Scientist: The target is the SMC-Scp complex subunit ScpB from an unclassified Spiroplasma: MKKVNNYALMEGLLFIAGEEGISNQKIAKKLNLSLNLVNEMLITFQQQLEADESRGIALMNNNNVFKFMTKQEHFNIYESLVIEQTSKLSTAALETLAIIAYKGPIVKSEIESIRGVSSDFMVAKLKARELIVESGRSDAPGRPILYGVSQYFLDYFNLSSLDKLPPLPESFFDKDEDTNLFIN

The starting design is a 70-residue minibinder: SRIAFNPPLEKLEEELKSGKYDMFFIDDFEAYEKGTFEKYIELLKKYGYETVSDKEHGAIIAYDPEKIKQ

The predicted pose of the binder on its target:
């Protein structure tokens, strides 16, 4: 075939661009096409991927940077695999994990008191990584969820039991301990 | 009475020399594939830290037993 399909080339550029994505302007430059045509092609391709139930990939647009992602309705199937294989815990997530390991069973409001910031995202991320579990509900008003570390947490750090955690200094969890957040 | 969370390997020795930290928590899943896990362990032990770790996860808890009072 003498003619190259521009949709195929665009798909290839999106594949190579990976997690960073690629701008519509860069696609237009690489393919030697007008920006208007590339924008029409991107919208068409996004709609085709969304409509095709046999495809697990969607096209994400974040401020004209485009990248492939798995479809959001399938996220629960892929979540643990992606977390296991692609990234280390952030400093904030690891700090939150340490608080739960040493102070658990613990409610989210106490985690937030120790950290000085909201912990909704960190708790959700640690649950998704299966490093923490809901271990019951507090008897306090509202019966908030109690969190503790999982068996997978113990396996992850090669601990035979929770009491094998190294001891902490008593002052670590003071509200004045802001300096732990300076390490990235 | 401080804990360092996830210092980069290239800055780990600087942080160890500072003497500021009683403990280190490290999660570097690439360390196994890159062969850098043993470098973390060697540096931590050189500065007197004891470790609990899993090489395949790149997960380390390190503590200075002389700085931890219970």
């Amino acid at each position: 075939m003498k003619k190259v399909n521009n949709y195929a080339l665009m798909e290839g550029l999106l594949f190579i661009a990976g997690e960073e994505g690629i701008s519509n302007q860069k696609i237009a430059k690489k393919l030697n096409l007008s920006l208007n045509l590339v924008n029409e092609m991107l919208i068409t391709f996004q709609q085709q991927l969304e409509a095709d139930e046999s495809r697990g990939i969607a096209l994400m647009n974040n401020n004209n940077v485009f990248k492939f992602m798995t479809k959001q309705e399938h996220f629960n199937i892929y979540e643990s695999l992606v977390i296991e294989q692609t990234s280390k815990l952030s400093t904030a997530a690891l700090e939150t994990l340490a608080i739960i390991a040493y102070k658990g069973p613990i409610v989210k409001s106490e985690i937030e008191s120790i950290r000085g910031v909201s912990s909704d995202f960190m708790v959700a991320k640690l649950k998704a990584r299966e490093l923490i579990v809901e271990s019951g509900r507090s008897d306090a008003p509202g019966r908030p969820i109690l969190y503790g570390v999982s068996q997978y947490f113990l396996d992850y750090f090669n601990l035979s039991s929770l009491d094998k955690l190294p001891p902490l200094p008593e002052s670590f969890f003071d509200k004045d301990e802001d300096t732990n957040l300076f390490i990235n | 009475s401080r804990i360092a969370f996830n210092p980069p390997l290239e800055k780990l020795e600087e942080e160890l020399k500072s003497g500021k930290y009683d403990m280190f928590f490290i999660d570097d899943f690439e360390a196994y594939e890159k062969g850098t896990f043993e470098k973390y362990i060697e540096l931590l032990k050189k500065y007197g830290y004891e470790t609990v770790s899993d090489k395949e996860h790149g997960a380390i808890i390190a503590y200075d037993p002389e700085k931890i009072k219970q």

Where do they meet?

Colleague: The binder's strands lie against a largely hydrophobic target surface, including helical residues L94, A98, Y156 and F157 and the loop around P166. Every structure and binding verdict here is a prediction from a modeled interface, with nothing measured.

Scientist: Round 1 makes F25L, I60H and Q70H in the binder. What happens?

Colleague: F25, on strand 2, touches target L94, A98 and Y102. I60, on strand 4, grazes target F157, and terminal Q70 meets target P167. Predicted affinity falls sharply. No reliable pose emerges, so lost bulk at 25 is only a possible cause. The start remains the working design.

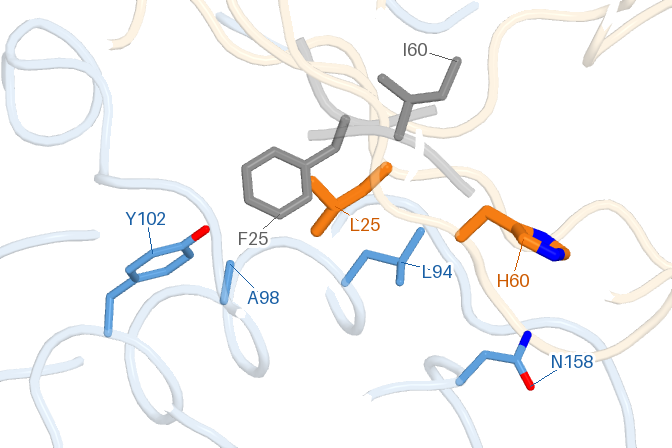
Binder F25L and I60H near target L94, A98, Y102 and N158, with old side chains gray, new ones orange and target residues blue. Dashes in these pictures mark polar contacts in a single prediction; the text counts only contacts that most of the models share.

Scientist: And F25W, D54N and H57L in round 2?

Colleague: F25 sits as before, D54 on strand 3 skims target D155 through N158, and loop residue H57 touches target Y156. Predicted affinity rises, and all three enter the working design. W25 reaches target L97, A98, Y102, F153, F157 and L165, N54 hydrogen-bonds to the target's D155 backbone, and L57 retains Y156. The larger ring plausibly bridges the hydrophobic surfaces, though no substitution is isolated.

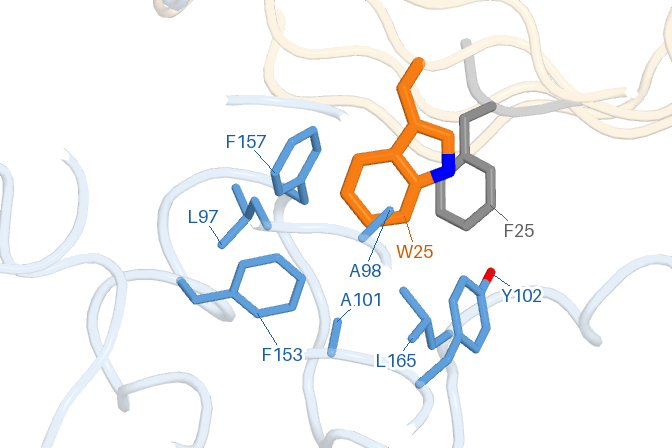
Binder F25W among target L97, A98, Y102, F153, F157 and L165.

Scientist: Round 3 tries R2Q, W25F and F29R.

Colleague: W25 holds that broad patch. In the binder's loops, R2 grazes target S171 and F29 touches target T86 and S87. The set is predicted to be harmful and is dropped. F25 reaches only target L94, A98 and Y102, Q2 meets I183, and R29 touches S87 but approaches R129. A smaller ring and repulsion between arginines may both contribute.

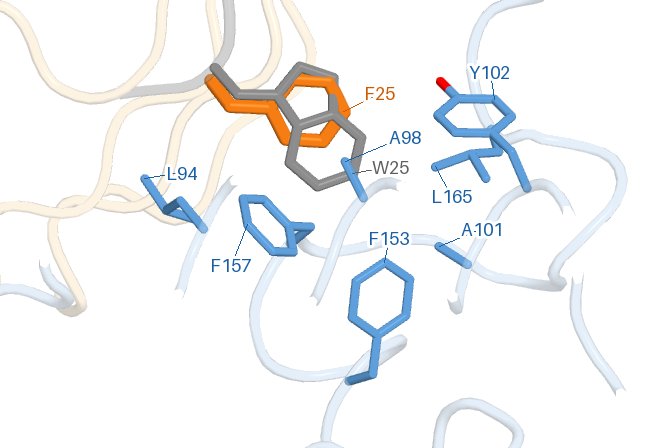
Binder W25F with target L94, A98, Y102, F153 and F157.

Scientist: What about M23A and Y63F in round 4?

Colleague: M23 on strand 2 touches target Y102 and P166, and Y63 on strand 4 also meets P166. Predicted affinity falls, so neither is kept. F63 retains the proline, while A23 has no lasting contact, suggesting alanine is too short.

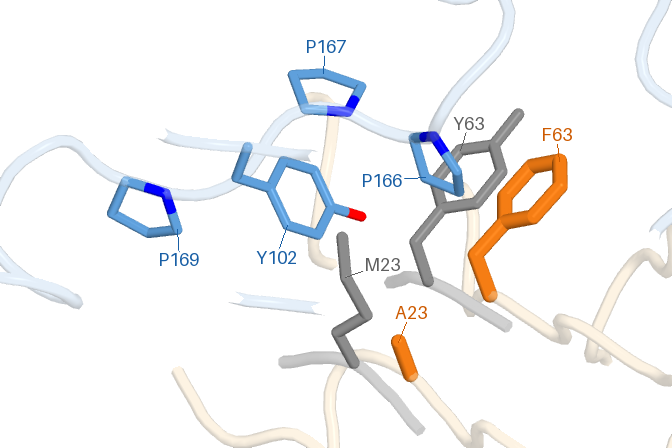
Binder M23A and Y63F near target Y102 and P166.

Scientist: Round 5 pairs W25Y with A59W.

Colleague: W25 occupies its hydrophobic patch, and A59 on strand 4 lies against target Y156 and F157. The pair is predicted to be very harmful and is discarded. There is no dependable pose to inspect. Tryptophan might crowd alanine's space, or tyrosine's hydroxyl might suit the patch poorly.

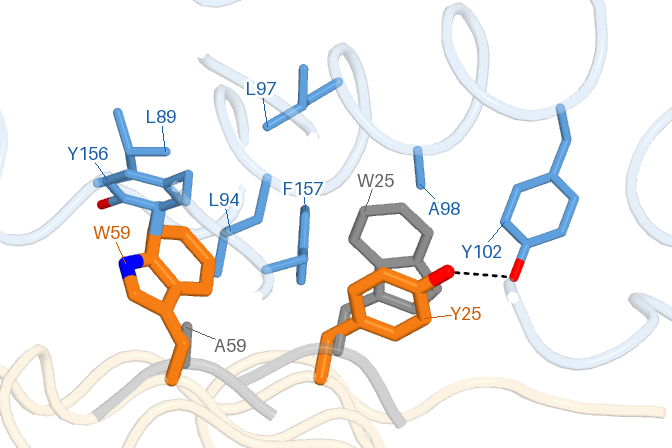
Binder W25Y and A59W near target L97, A98, Y156 and F157.

Scientist: How do F5N, D27K and E56D fare in round 6?

Colleague: F5 on strand 1 covers target T91, L94, E95 and A98. D27 on strand 2 hydrogen-bonds to the target's L89 backbone and Y156, while loop residue E56 has no regular partner. Predicted affinity drops steeply, and the working design stands. The pose is uncertain, but asparagine would sacrifice hydrophobic coverage, and lysine cannot accept hydrogen bonds as aspartate does.

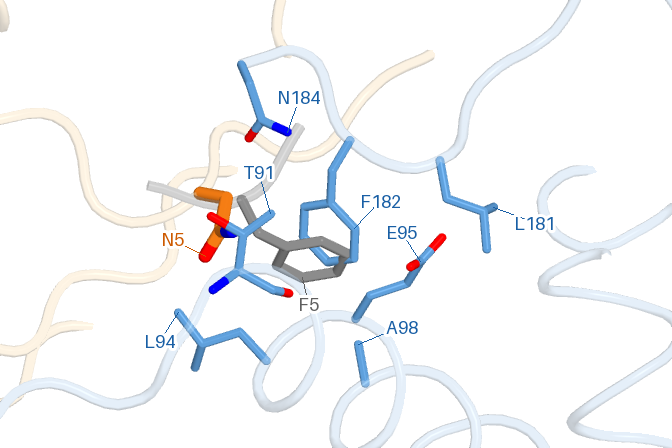
Binder F5N beside target T91, L94, E95 and A98.

Scientist: Round 7 brings E33L and Y63W.

Colleague: E33 on helix 2 has no persistent target contact, and Y63 rests on target P166. The pair is predicted to be helpful and is carried forward. L33 still lacks a partner, and W63 still meets P166. A broader ring may cover proline better, but the contacts don't explain the gain.

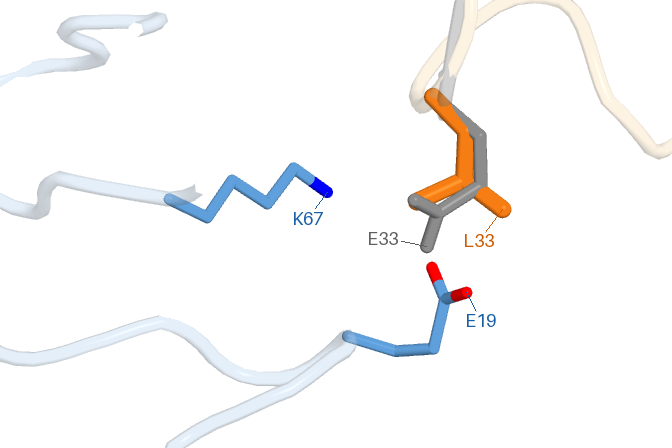
Binder E33L with target E19 and K67, the old binder overlaid on the new pose.

Scientist: And round 8, with M23L, K55L and A59P?

Colleague: M23 touches target P166, A59 touches Y156 and F157, and the binder's loop residue K55 has no stable contact. Predicted affinity falls a long way, so none stays. L23 meets target P166 and L168, and P59 keeps alanine's neighbors, but contacts elsewhere with target P169 disappear. Proline lacks a backbone amide hydrogen and may distort strand 4.

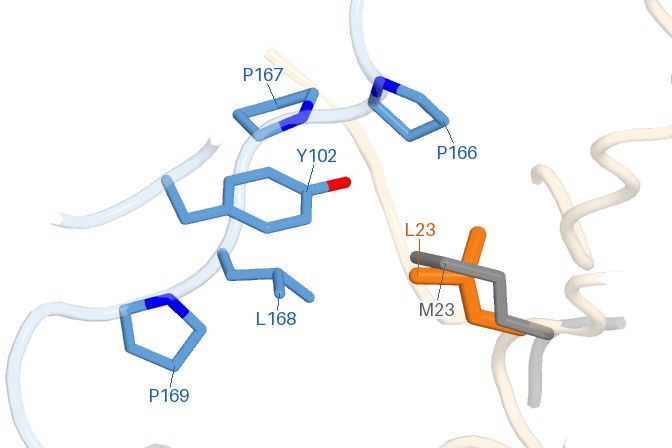
Binder M23L near target P166, L168 and P169.

Scientist: Round 9 makes S1D, N6D and K69Q.

Colleague: All are in loops. N6 hydrogen-bonds to the target's L89 backbone and touches L94, while S1 and K69 brush target F172 and P167, respectively. The set is predicted to be harmful and is left behind. D6 keeps L94 and forms a salt bridge with target K88, but loses the backbone bond. D1 has no lasting contact, and Q69 still brushes P167. Perhaps the charge pair cannot replace asparagine's hydrogen-bond donor.

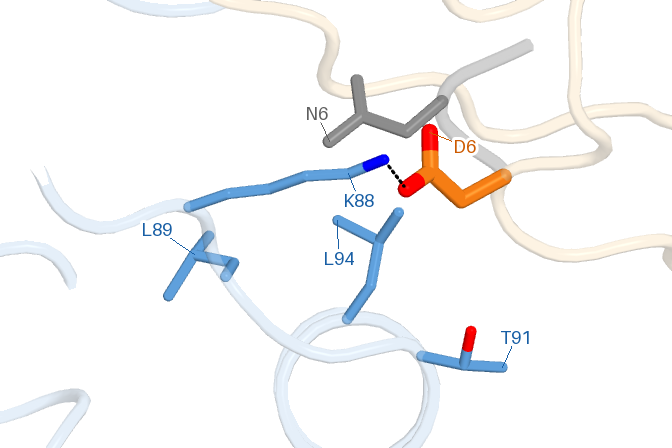
Binder N6D beside target K88, L89 and L94.

Scientist: What follows from D27Y, F29T and T36N in round 10?

Colleague: D27 bonds to target L89 and Y156, F29 touches target T86, and T36 on helix 3 has no partner. Predicted affinity falls sharply, and the set is rejected. Y27 lies against target K88, L89, L94 and Y156 without those hydrogen bonds, and T29 only skims T86 and S87. As in round 6, losing aspartate's bonds is a plausible cause, confounded by the other substitutions.

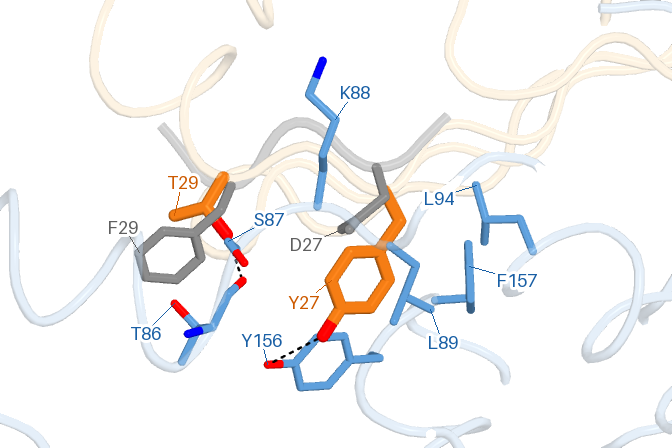
Binder D27Y and F29T near target T86, L89 and Y156, the old binder overlaid on the new pose.

Scientist: Round 11 tries E38D, D64N and I68L.

Colleague: E38 on helix 3 and D64 in a loop make no sustained contact, while loop residue I68 touches target P166, P167 and P169. Predicted affinity rises, making this the working design. D38 and N64 remain unengaged. L68 meets target P166 and L168, and binder I61 gains L165, although contacts with target P169 and Y102 are lost. Leucine's different branching may seat it better against this loop.

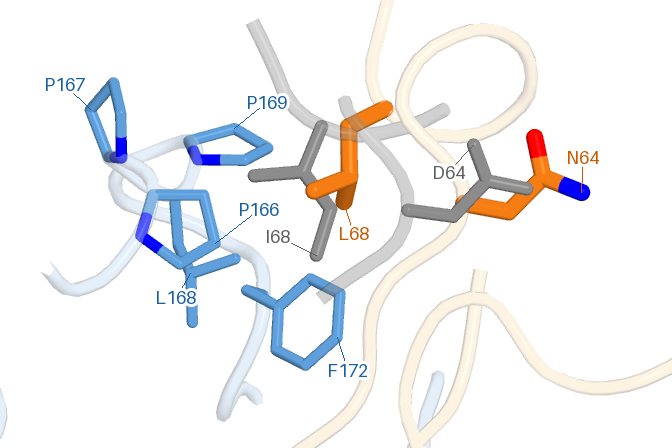
Binder I68L and D64N with target P166, P167, L168 and P169.

Scientist: What about D22S and V52S in round 12?

Colleague: Loop residue D22 grazes target F172, and V52 on strand 3 touches target L159. The pair is predicted to be harmless, with no gain to carry forward. S22 has no partner, while S52 keeps L159 and hydrogen-bonds to the target backbone at F157 and N158. Those bonds may merely repay the cost of taking a hydroxyl out of water.

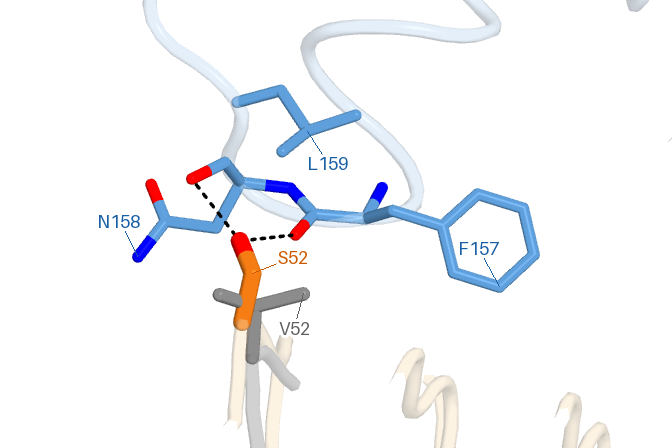
Binder V52S beside target F157, N158 and L159.

Scientist: Round 13 combines D22S and V52S with F29Y.

Colleague: D22 and V52 start as before, and F29 now has no consistent target contact. Predicted affinity is about level, so the working design stays. S52 repeats its backbone bonds and Y29 reaches target M69, but binder L68 loses target L168, and binder E30 nears the like-charged target E79. Gains and losses may cancel.

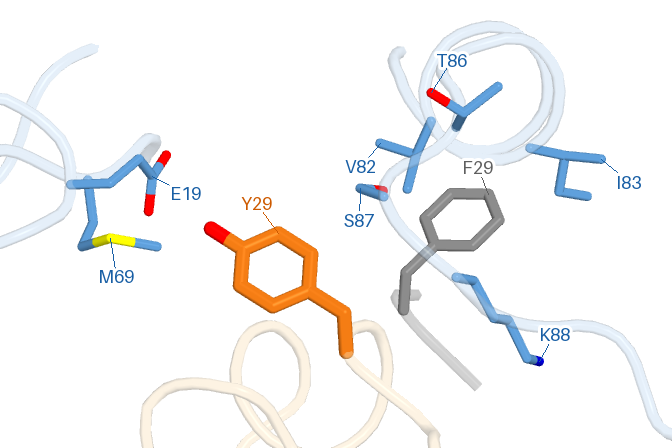
Binder F29Y near target M69, T86 and S87.

Scientist: And F29R with W63L in round 14?

Colleague: F29 is unengaged, and W63 covers target P166. These are predicted to be harmful and aren't retained. R29 touches target Y156 but again approaches R129. L63 meets target P166 and P167, while binder I61 loses L165 and L68 loses P166. Repulsion or the missing aromatic ring could be responsible.

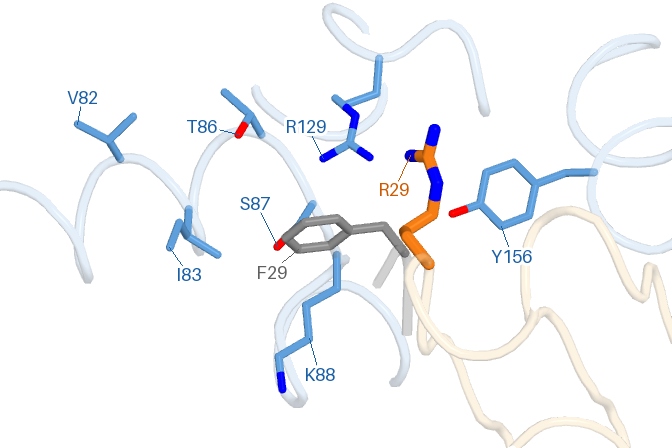
Binder F29R near target R129 and Y156.

Scientist: Round 15 makes K11E, D22S and V52S.

Colleague: K11 on helix 1 has no target partner, D22 skims target F172, and V52 meets target L159. The set is predicted to be harmless but no better, and isn't adopted. E11 stays unengaged, S52 bonds to the same backbone, and L68 again loses target L168. Serine at 52 looks like an even trade in these combinations.

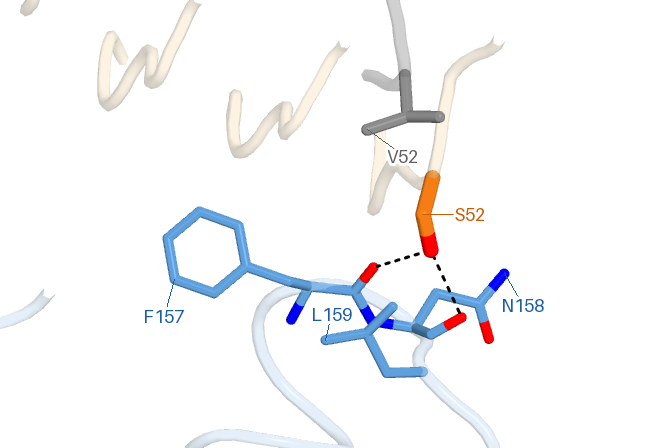
Binder V52S with target F157, N158 and L159.

Scientist: How about I26M, E56R and L68K in round 16?

Colleague: I26 on strand 2 brushes target F157, E56 has no partner, and L68 rests on target P166 and L168. Predicted affinity falls, leaving the working design unchanged. The pose shifts, M26 only grazes target L94 and F157, and neither R56 nor K68 holds a contact. Charged lysine probably suits that hydrophobic loop poorly.

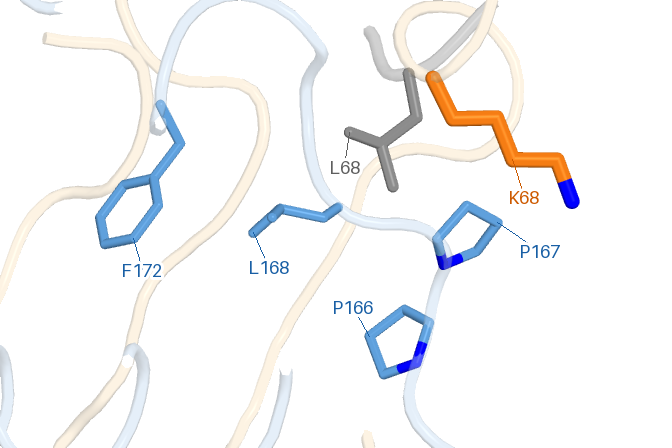
Binder L68K near target P166 and L168.

Scientist: Round 17 tries Y21T, E30F and L33G.

Colleague: Y21 in a loop and E30 and L33 on helix 2 all lack lasting target contacts. The combination is predicted to be harmful and is set aside. F30 gains target F75, E79 and I83, and T21 and G33 make glancing contacts, while L68 loses target L168. The contacts give no clear explanation, though glycine may destabilize the helix.

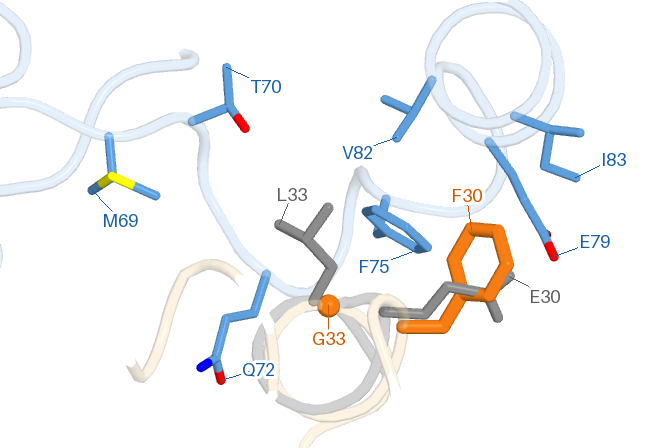
Binder E30F and L33G near target Q72, F75, E79 and I83.

Scientist: Which design comes out best?

Colleague: The one from round 11, carrying F25W, E33L, E38D, D54N, H57L, Y63W, D64N and I68L. Its predicted affinity is far above the start's, and its interface is modeled with confidence. Its sequence is: SRIAFNPPLEKLEEELKSGKYDMFWIDDFEAYLKGTFDKYIELLKKYGYETVSNKELGAIIAWNPEKLKQ

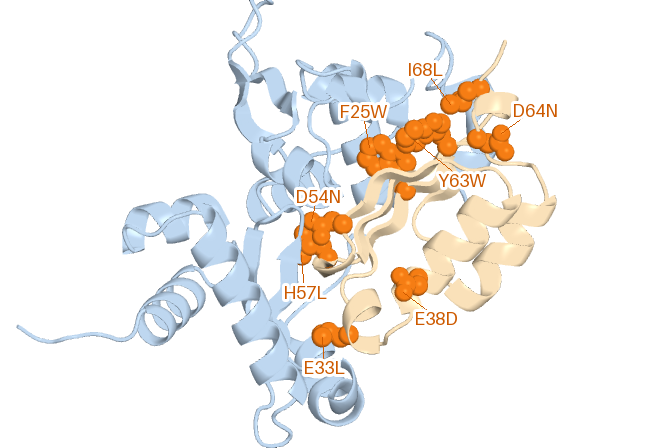
The whole final complex, with the target pale blue, the binder pale orange and side chains that differ from the start as orange spheres.

Scientist: So what does this target want from a binder?

Colleague: The predictions favor a hydrophobic sheet face edged with hydrogen bonds, although grouped substitutions leave individual credit uncertain. They favor large aromatics at its center, with F5 against target L94 and A98, and W25 spanning L97, A98, F153 and F157. Nearby, binder L57, a small A59 and I61 cover target Y156 and F157. The target's P166 loop suits substantial nonpolar side chains, here M23, W63 and L68.

At the edges, they favor binder N6 and D27 bonding to the target's L89 backbone, with D27 also bonding to Y156 and forming a salt bridge with R129. The backbone of binder S53 bonds to target N158, and N54 to the target's D155 backbone. Position 52 tolerates valine or serine.

They disfavor designs that shrink 23 or 25, put tryptophan or proline at 59, replace N6 or D27, place arginine at 29, or make 5 or 68 polar. Extra contacts at the rim do not by themselves raise predicted affinity.